Reading a nanobody interface on AhpD, edit by edit

The target is the alkyl hydroperoxide reductase AhpD from Rhodospirillum centenum: MSIEALKARLPDYAKDLRLNLGSVLTTSSLKPGQVWGAAIAAAYAARNDDVTRAIVAEAAQHLDAAGLTAAKAAGAIMGMNNVYYRTVHLSGNADFKKIPARLRMNVIGNPGVEKVDFELWSLAASAVNGCGMCIEAHEREVMHKGMSTENIQDAVRIAAVIHAVATVLDAEAALSGQDGSTAVAA

The starting binder is a nanobody: EVQLVESGGGLVQPGGSLRLSCAASGFTFFFFAMSWVRQAPGKGLEWIGRIDSFGNTAYNPSLKSLVTISRDNSKNTLYLQMNSLRAEDTATYYCATDFDGFGEDEFEYWGQGTTVTVSS

Folding the sequences together gives this model.
Amino acid sequence: MSIEALKARLPDYAKDLRLNLGSVLTTSSLKPGQVWGAAIAAAYAARNDDVTRAIVAEAAQHLDAAGLTAAKAAGAIMGMNNVYYRTVHLSGNADFKKIPARLRMNVIGNPGVEKVDFELWSLAASAVNGCGMCIEAHEREVMHKGMSTENIQDAVRIAAVIHAVATVLDAEAALSGQDGSTAVAA
Amino acid sequence: EVQLVESGGGLVQPGGSLRLSCAASGFTFFFFAMSWVRQAPGKGLEWIGRIDSFGNTAYNPSLKSLVTISRDNSKNTLYLQMNSLRAEDTATYYCATDFDGFGEDEFEYWGQGTTVTVSS
């Protein structure tokens, strides 16, 4: 699956998302590796098979093996942390904050890439999953390492577009589910 | 890399107070419980206590009345307040953490330590 094939599957009502998918991946204040790592982490959080395949395949042109693994790891570990810390925030039961998380997070200490990149990618996944505490924590780390608000906004733009594209593709597949395949243009 | 850097140690008179700081970088500080550990000259490591993401503390029972651990997640900083210091509190004080989430006795990451000397 290529990015162009992915775009071609978006229906006309999602034309803005087709255009945005192109622009958020090519016009950015971020380095190319940072763009594609954020895209992978967001794709993991968005959980659409076609988006994940297309993004990871194209990211291999911009990231080495360590970068690909770390971006996937960011998506994976935030899949856990975003649920846990969002629950602690939303619960209203103050006793949740009194009990240790007891969750293993060793990859955060040694992701195999620059820490600022891993934190940025974790921020992108956290934006998709909507964990405010995680977003704040990752933002603090990347800004401490010198990233600007504009850099963070670009990672969030990537996350927002990837999530929306996944939403459309999942919905269109469900609506054409009578034929048992991915939606095709009429 | 993960870095933990203690500061605020020095010479203090018996009965005095001291606040130590630990600046953390290279990891998402918010997610991890942080611990203070000390080592008196010629002695083994003594765990002082820990603090989790939300400020809940657990202390070594023998030190609980003498110490207070706090953290500022907005500054990635861990603190140890010590009061009514005695000669036996002379030690090198370390901040430490691990990423396995259990945080009790095998810390993977340590600061360099800051030395506190309690003496007239």

The site centres on a largely nonpolar patch of target residues M78, Y85, M105, I108, M133, C134 and H138, flanked by E119, E141 and a stretch from K97 to N106 that is mostly loop. Numbering runs sequentially along each chain, without an antibody scheme. All structures and outcomes here are computed, and none is measured in a lab. The working design is the best so far, initially the starting nanobody.

What does N56Q do to the binder's predicted affinity?

Prediction: It lowers it. In CDR2, binder N56 hydrogen-bonds to the backbone of target K97 and rests against K98. The longer glutamine touches both lysines but misses that bond, which may explain the decline. The edit is dropped.

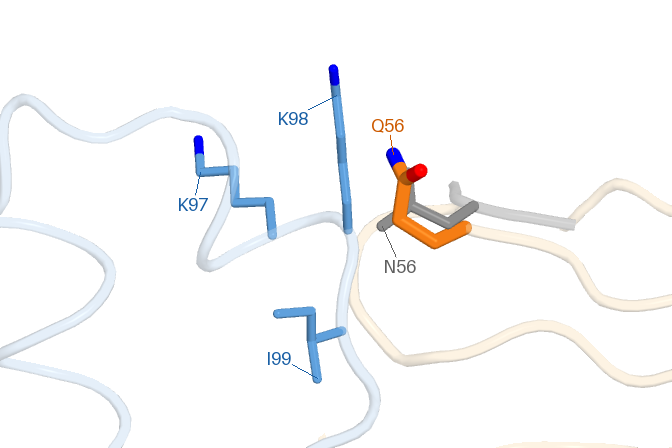
N56Q beside target K97, K98 and I99, with the old side chain gray, the new one orange and the target blue. Dashes in these pictures mark polar contacts in a single prediction; the discussion ignores those that don't recur across predictions.

Should I expect F31W to boost binding?

Prediction: No, expect a steep decline. Binder F31, in CDR1, nestles among target M78, Y85, M105, I108, C134 and H138. With tryptophan, the binder cannot be placed reliably, perhaps because the double ring is too big for this pocket. F31 stays.

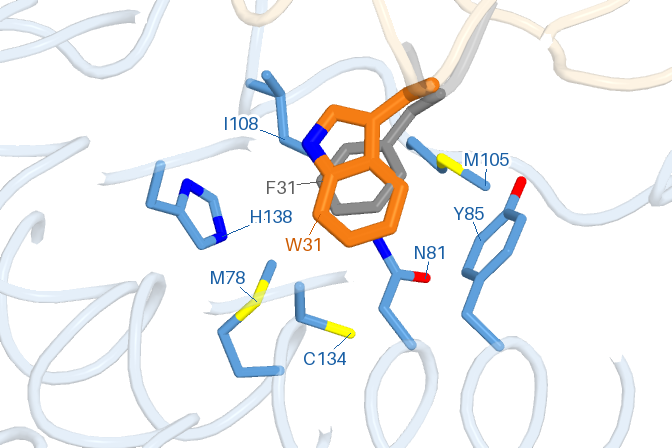
F31W among target M78, Y85, M105, I108 and H138.

What is the net effect of F102Y on modelled binding?

Prediction: Essentially none. In CDR3, either ring lies against target R102. Tyrosine also reaches target P100, without evident benefit, so the working design is unchanged.

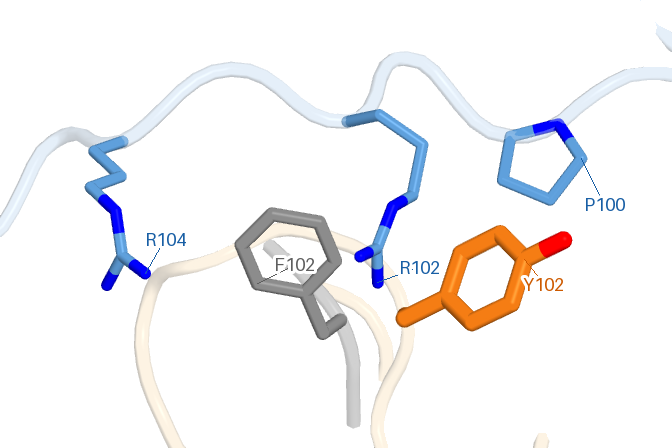
F102Y near target P100, R102 and R104.

Which is expected to bind more tightly, D52T+D100N+F102Y or the working design?

Prediction: The variant, slightly, and it becomes the working design. Binder D52 only grazes the target, whereas threonine hydrogen-bonds to the K97 backbone and fits against target I99 and P100, plausibly helped by having both a hydroxyl and a methyl. Binder N56 gives up its own bond to K97. Binder N100 trades aspartate's salt bridge to target R104 and bond to N106 for a backbone bond to R102, which binder Y102 also hydrogen-bonds. No single edit can take the credit.

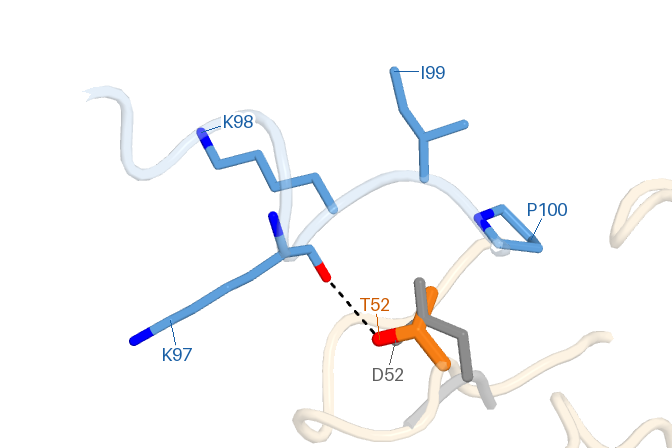
D52T beside target K97, K98, I99 and P100.

Should I expect G26W+F27I+T28H to leave binding intact, or change it?

Prediction: Change it, much for the worse. Binder G26 bonds through its backbone to target K115, F27 skims the surface, and T28 holds target E119 through both backbone and side chain. The variant has no dependable modelled placement, so crowding in CDR1 is only a guess. It is set aside.

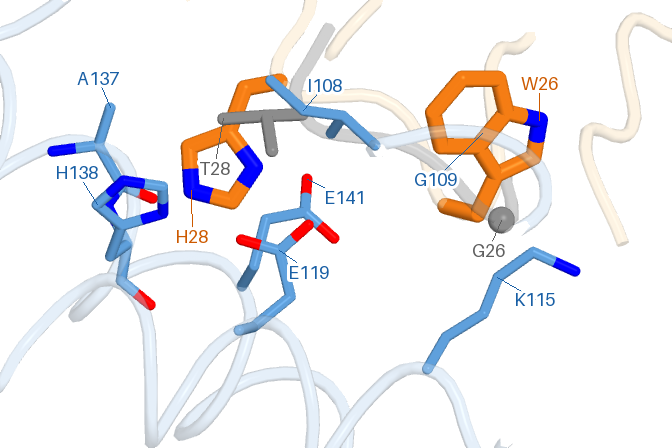
T28H and G26W near target K115, E119, A137 and H138.

What does N56G do to predicted affinity?

Prediction: It raises it, and G56 joins the working design. By now binder N56 merely leans on target K98. Glycine nearly abandons that contact, while binder T52 gains contact with K98 and binder F54 with target H89. Removing a side chain that no longer bonds to the target may let its neighbours settle closer.

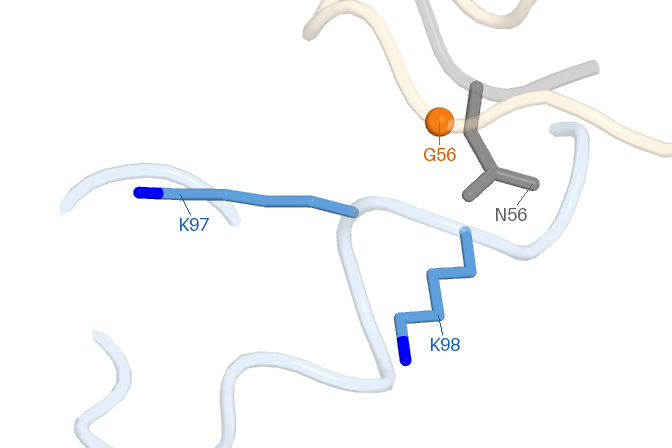
N56G beside target K97 and K98.

Should I expect T28L+T52L+F107T to boost binding?

Prediction: No, expect a large decline. Both leucines still touch the target, but without hydroxyls they cannot imitate threonine, and the hydrogen bonds to target E119 and K97 vanish. These are the likely costs, since binder position 107 makes no lasting contact either way. None of the edits is kept.

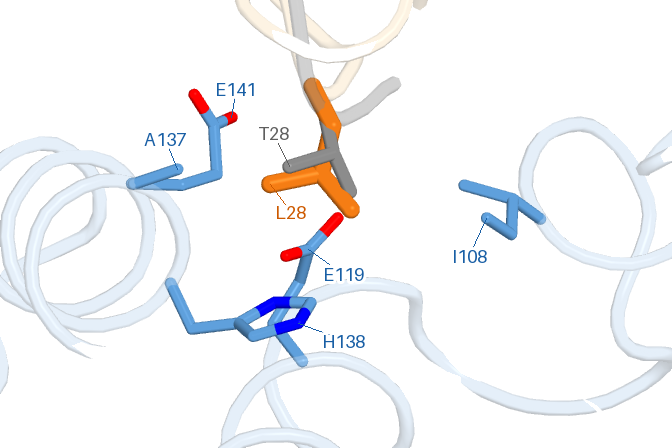
T28L among target I108, E119, H138 and E141.

What is the net effect of T52V+N100Y+E104D on modelled binding?

Prediction: A slight loss, so the working design stands. Valine has threonine's shape and keeps its packing, but cannot offer a hydroxyl to the target K97 backbone, a plausible cost. Binder Y100 rests on target P100, which asparagine only brushes, and binder position 104 has no steady partner before or after.

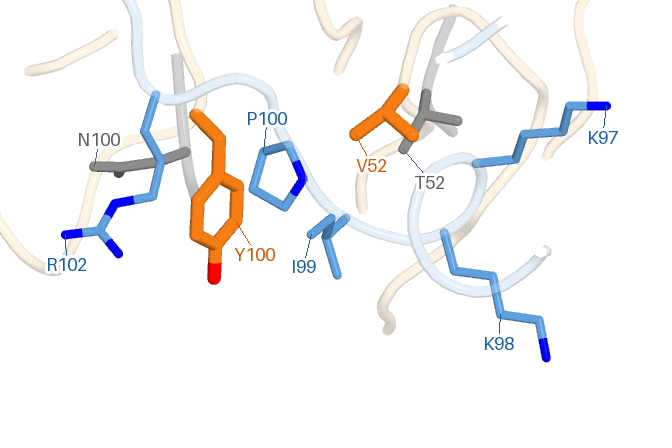
T52V and N100Y near target K97, I99, P100 and R102.

Which is expected to bind more tightly, A33P+E104D+D105E or the working design?

Prediction: The variant, and all its edits carry forward. Binder P33 presses on target P100, which alanine scarcely reaches, and binder F99 regains a backbone bond with target M105. Proline may also stiffen CDR1. Neither acidic position steadily touches the target, though an indirect contribution through CDR3 shape cannot be excluded.

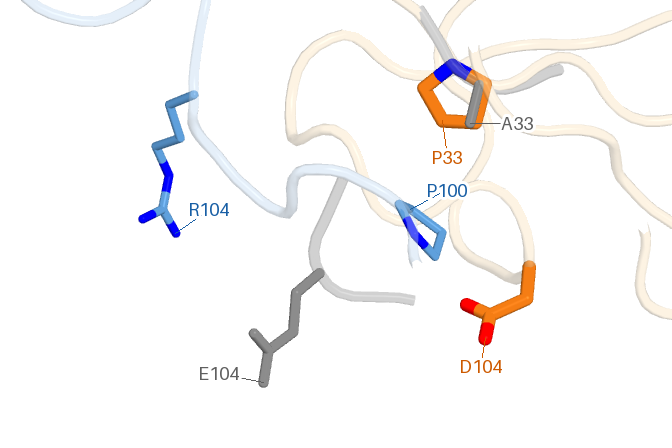
A33P and E104D with target P100 and R104.

Should I expect T28H to leave binding intact, or change it?

Prediction: Change it, sharply for the worse. Histidine still hydrogen-bonds to target E119 and adds a bond to the A137 backbone, but its own backbone no longer holds E119. Binder G26 also loses target K115, and binder F31 loses target M78. The larger ring seems to displace CDR1, and T28 stays.

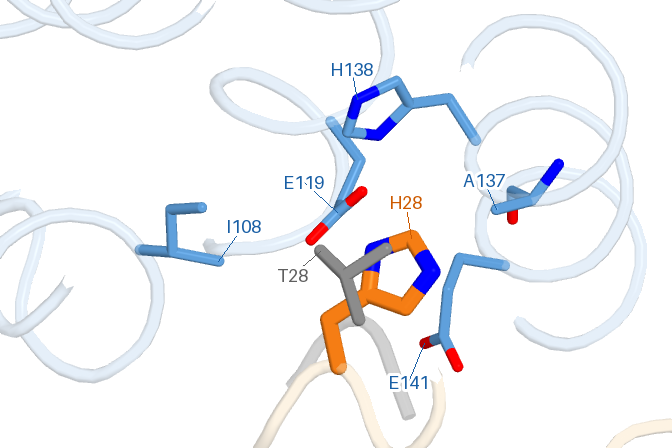
T28H among target E119, A137, H138 and E141.

What does F54V+F99I+Y102W do to predicted affinity?

Prediction: It lowers it greatly. Valine loses the contacts that binder F54 makes with target Y85 and H89. Binder I99 hardly engages the target and lacks the backbone bond to M105, while W102 switches from target R102 to R104. Any of these could contribute, and none is kept.

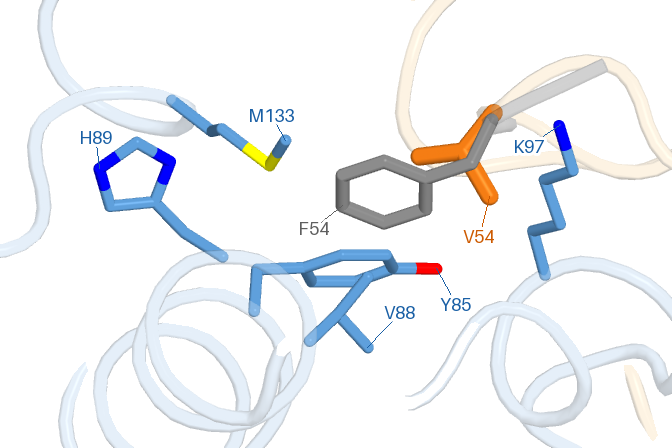
F54V beside target Y85, V88, H89, K97 and M133.

Should I expect F31Y+P33A+T52S to boost binding?

Prediction: No, expect a large drop. Binder Y31 keeps the pocket contacts and adds a hydrogen bond to target H138, but burying a hydroxyl may cost more than that bond repays. Serine keeps the bond to target K97 yet loses threonine's packing on K98, I99 and P100. Alanine still touches P100. The variant is discarded.

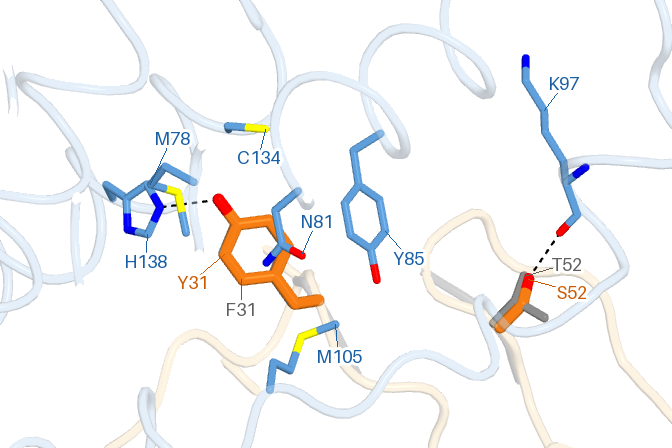
F31Y and T52S with target Y85, K97, M105 and H138.

What is the net effect of F31Y+T52S+N100D on modelled binding?

Prediction: A net loss, and the working design remains. Tyrosine and serine behave as before, and a salt bridge from binder D100 to target R104 does not rescue the design. The milder decline could reflect that bridge, the retained binder P33, or both.

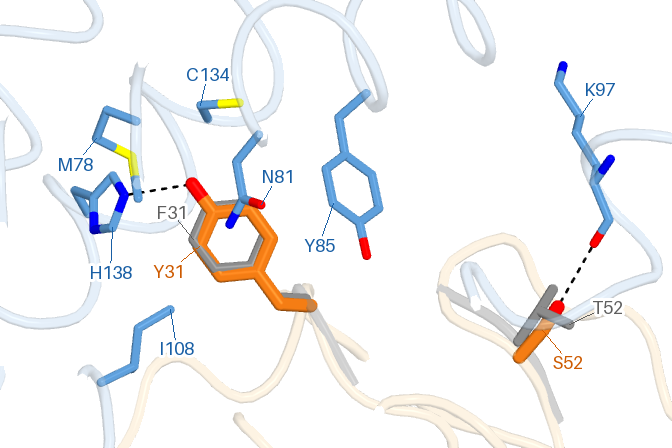
F31Y and T52S with target M78, K97, I108 and H138.

Which is expected to bind more tightly, G26Q+F31L+G101Q or the working design?

Prediction: The working design, which stays. Binder L31 retains only target Y85 from the pocket that phenylalanine fills. Both glutamines preserve their backbone bonds, and binder Q101 adds contacts, including a hydrogen bond to Y85. The underfilled pocket is therefore the likeliest cause.

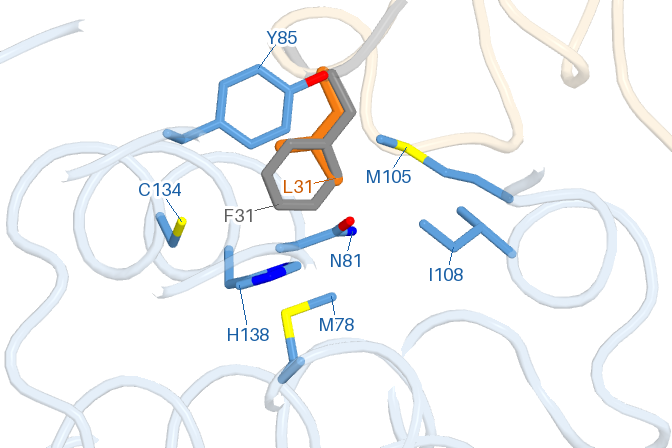
F31L among target M78, Y85, M105, I108 and H138.

Should I expect F27Y+R50Y+F99S to leave binding intact, or change it?

Prediction: Leave it about intact. Binder Y27 remains peripheral, and Y50, like arginine, bonds to the target K98 backbone and touches P100. Binder S99 loses target G109 but keeps the backbone bond to M105, suggesting that the ring is dispensable. With no gain, the edits are not adopted.

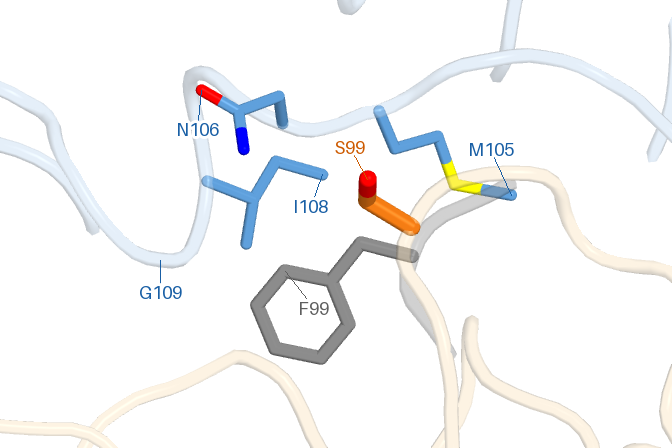
F99S beside target M105, N106, I108 and G109.

What does D98P+F99A+N100A do to predicted affinity?

Prediction: It lowers it severely. In the working design, binder D98 has no steady target partner, F99 bonds to target M105, and N100 touches target R104 and bonds to N106. The variant's contacts are unknown, but alanine lacks asparagine's amide and proline could distort CDR3. The edits are dropped.

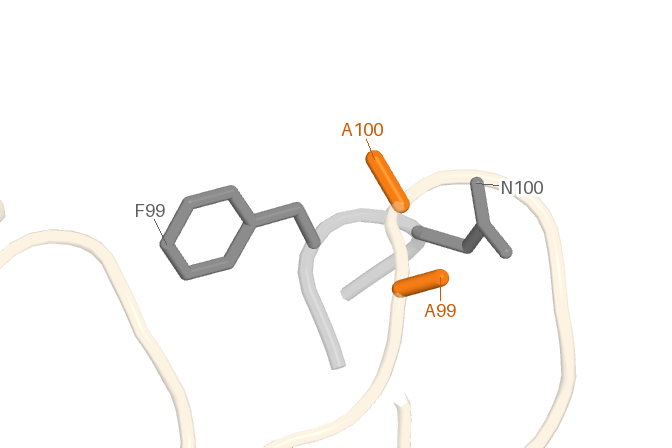
F99A and N100A, with the old binder laid onto the new pose and no target residue near enough to draw.

Should I expect T28N+F30Q+N100D to boost binding?

Prediction: No, expect a steep fall. Binder N28 keeps a side-chain bond to target E119 but loses the backbone one. Binder Q30 exchanges packing on target Y85 for a bond to R140, and F31 loses target M78, N81 and M105. An unseated CDR1 probably outweighs the salt bridge from binder D100 to target R104, and the variant is not kept.

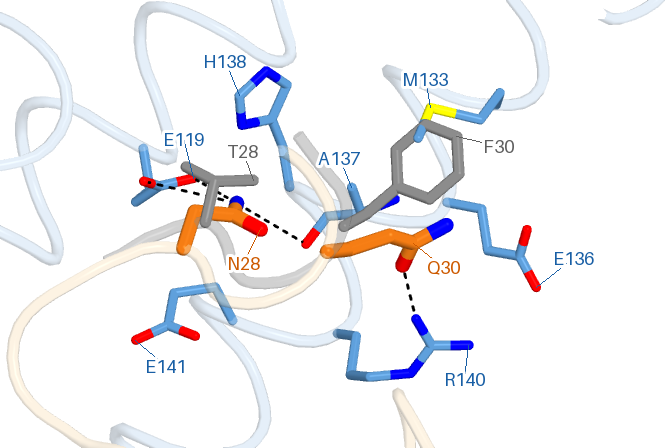
T28N and F30Q near target E119, M133, A137 and R140.

The best design overall carries A33P+D52T+N56G+D100N+F102Y+E104D+D105E, has a confidently modelled interface, and is predicted to bind far better than the start: EVQLVESGGGLVQPGGSLRLSCAASGFTFFFFPMSWVRQAPGKGLEWIGRITSFGGTAYNPSLKSLVTISRDNSKNTLYLQMNSLRAEDTATYYCATDFNGYGDEEFEYWGQGTTVTVSS

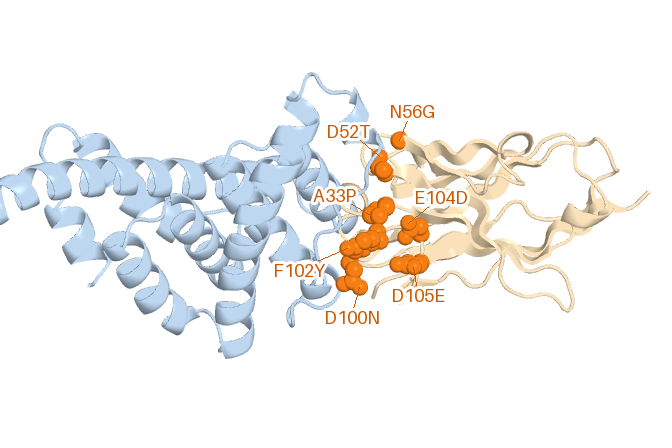
The final complex, with the target pale blue, the binder pale orange and side chains that differ from the start as orange spheres.

The predictions favor a binder anchored by CDR1, with phenylalanine at 31 filling the nonpolar pocket and a compact threonine at 28 holding target E119. Every design that replaces either fares worse. They also favor glycine at binder position 56 once T52 holds the target K97 backbone.

Less certainly, because the edits come in groups, they favor aromatic rings at binder positions 30 and 54, proline at 33, and threonine at 52 to bond and pack at once. CDR3 appears more tolerant of side-chain changes, with position 99 seemingly contributing through its backbone bond to target M105. The changes to avoid are extra bulk at binder position 28, a larger, smaller or more polar residue at 31, and new polar contacts bought at the expense of existing packing.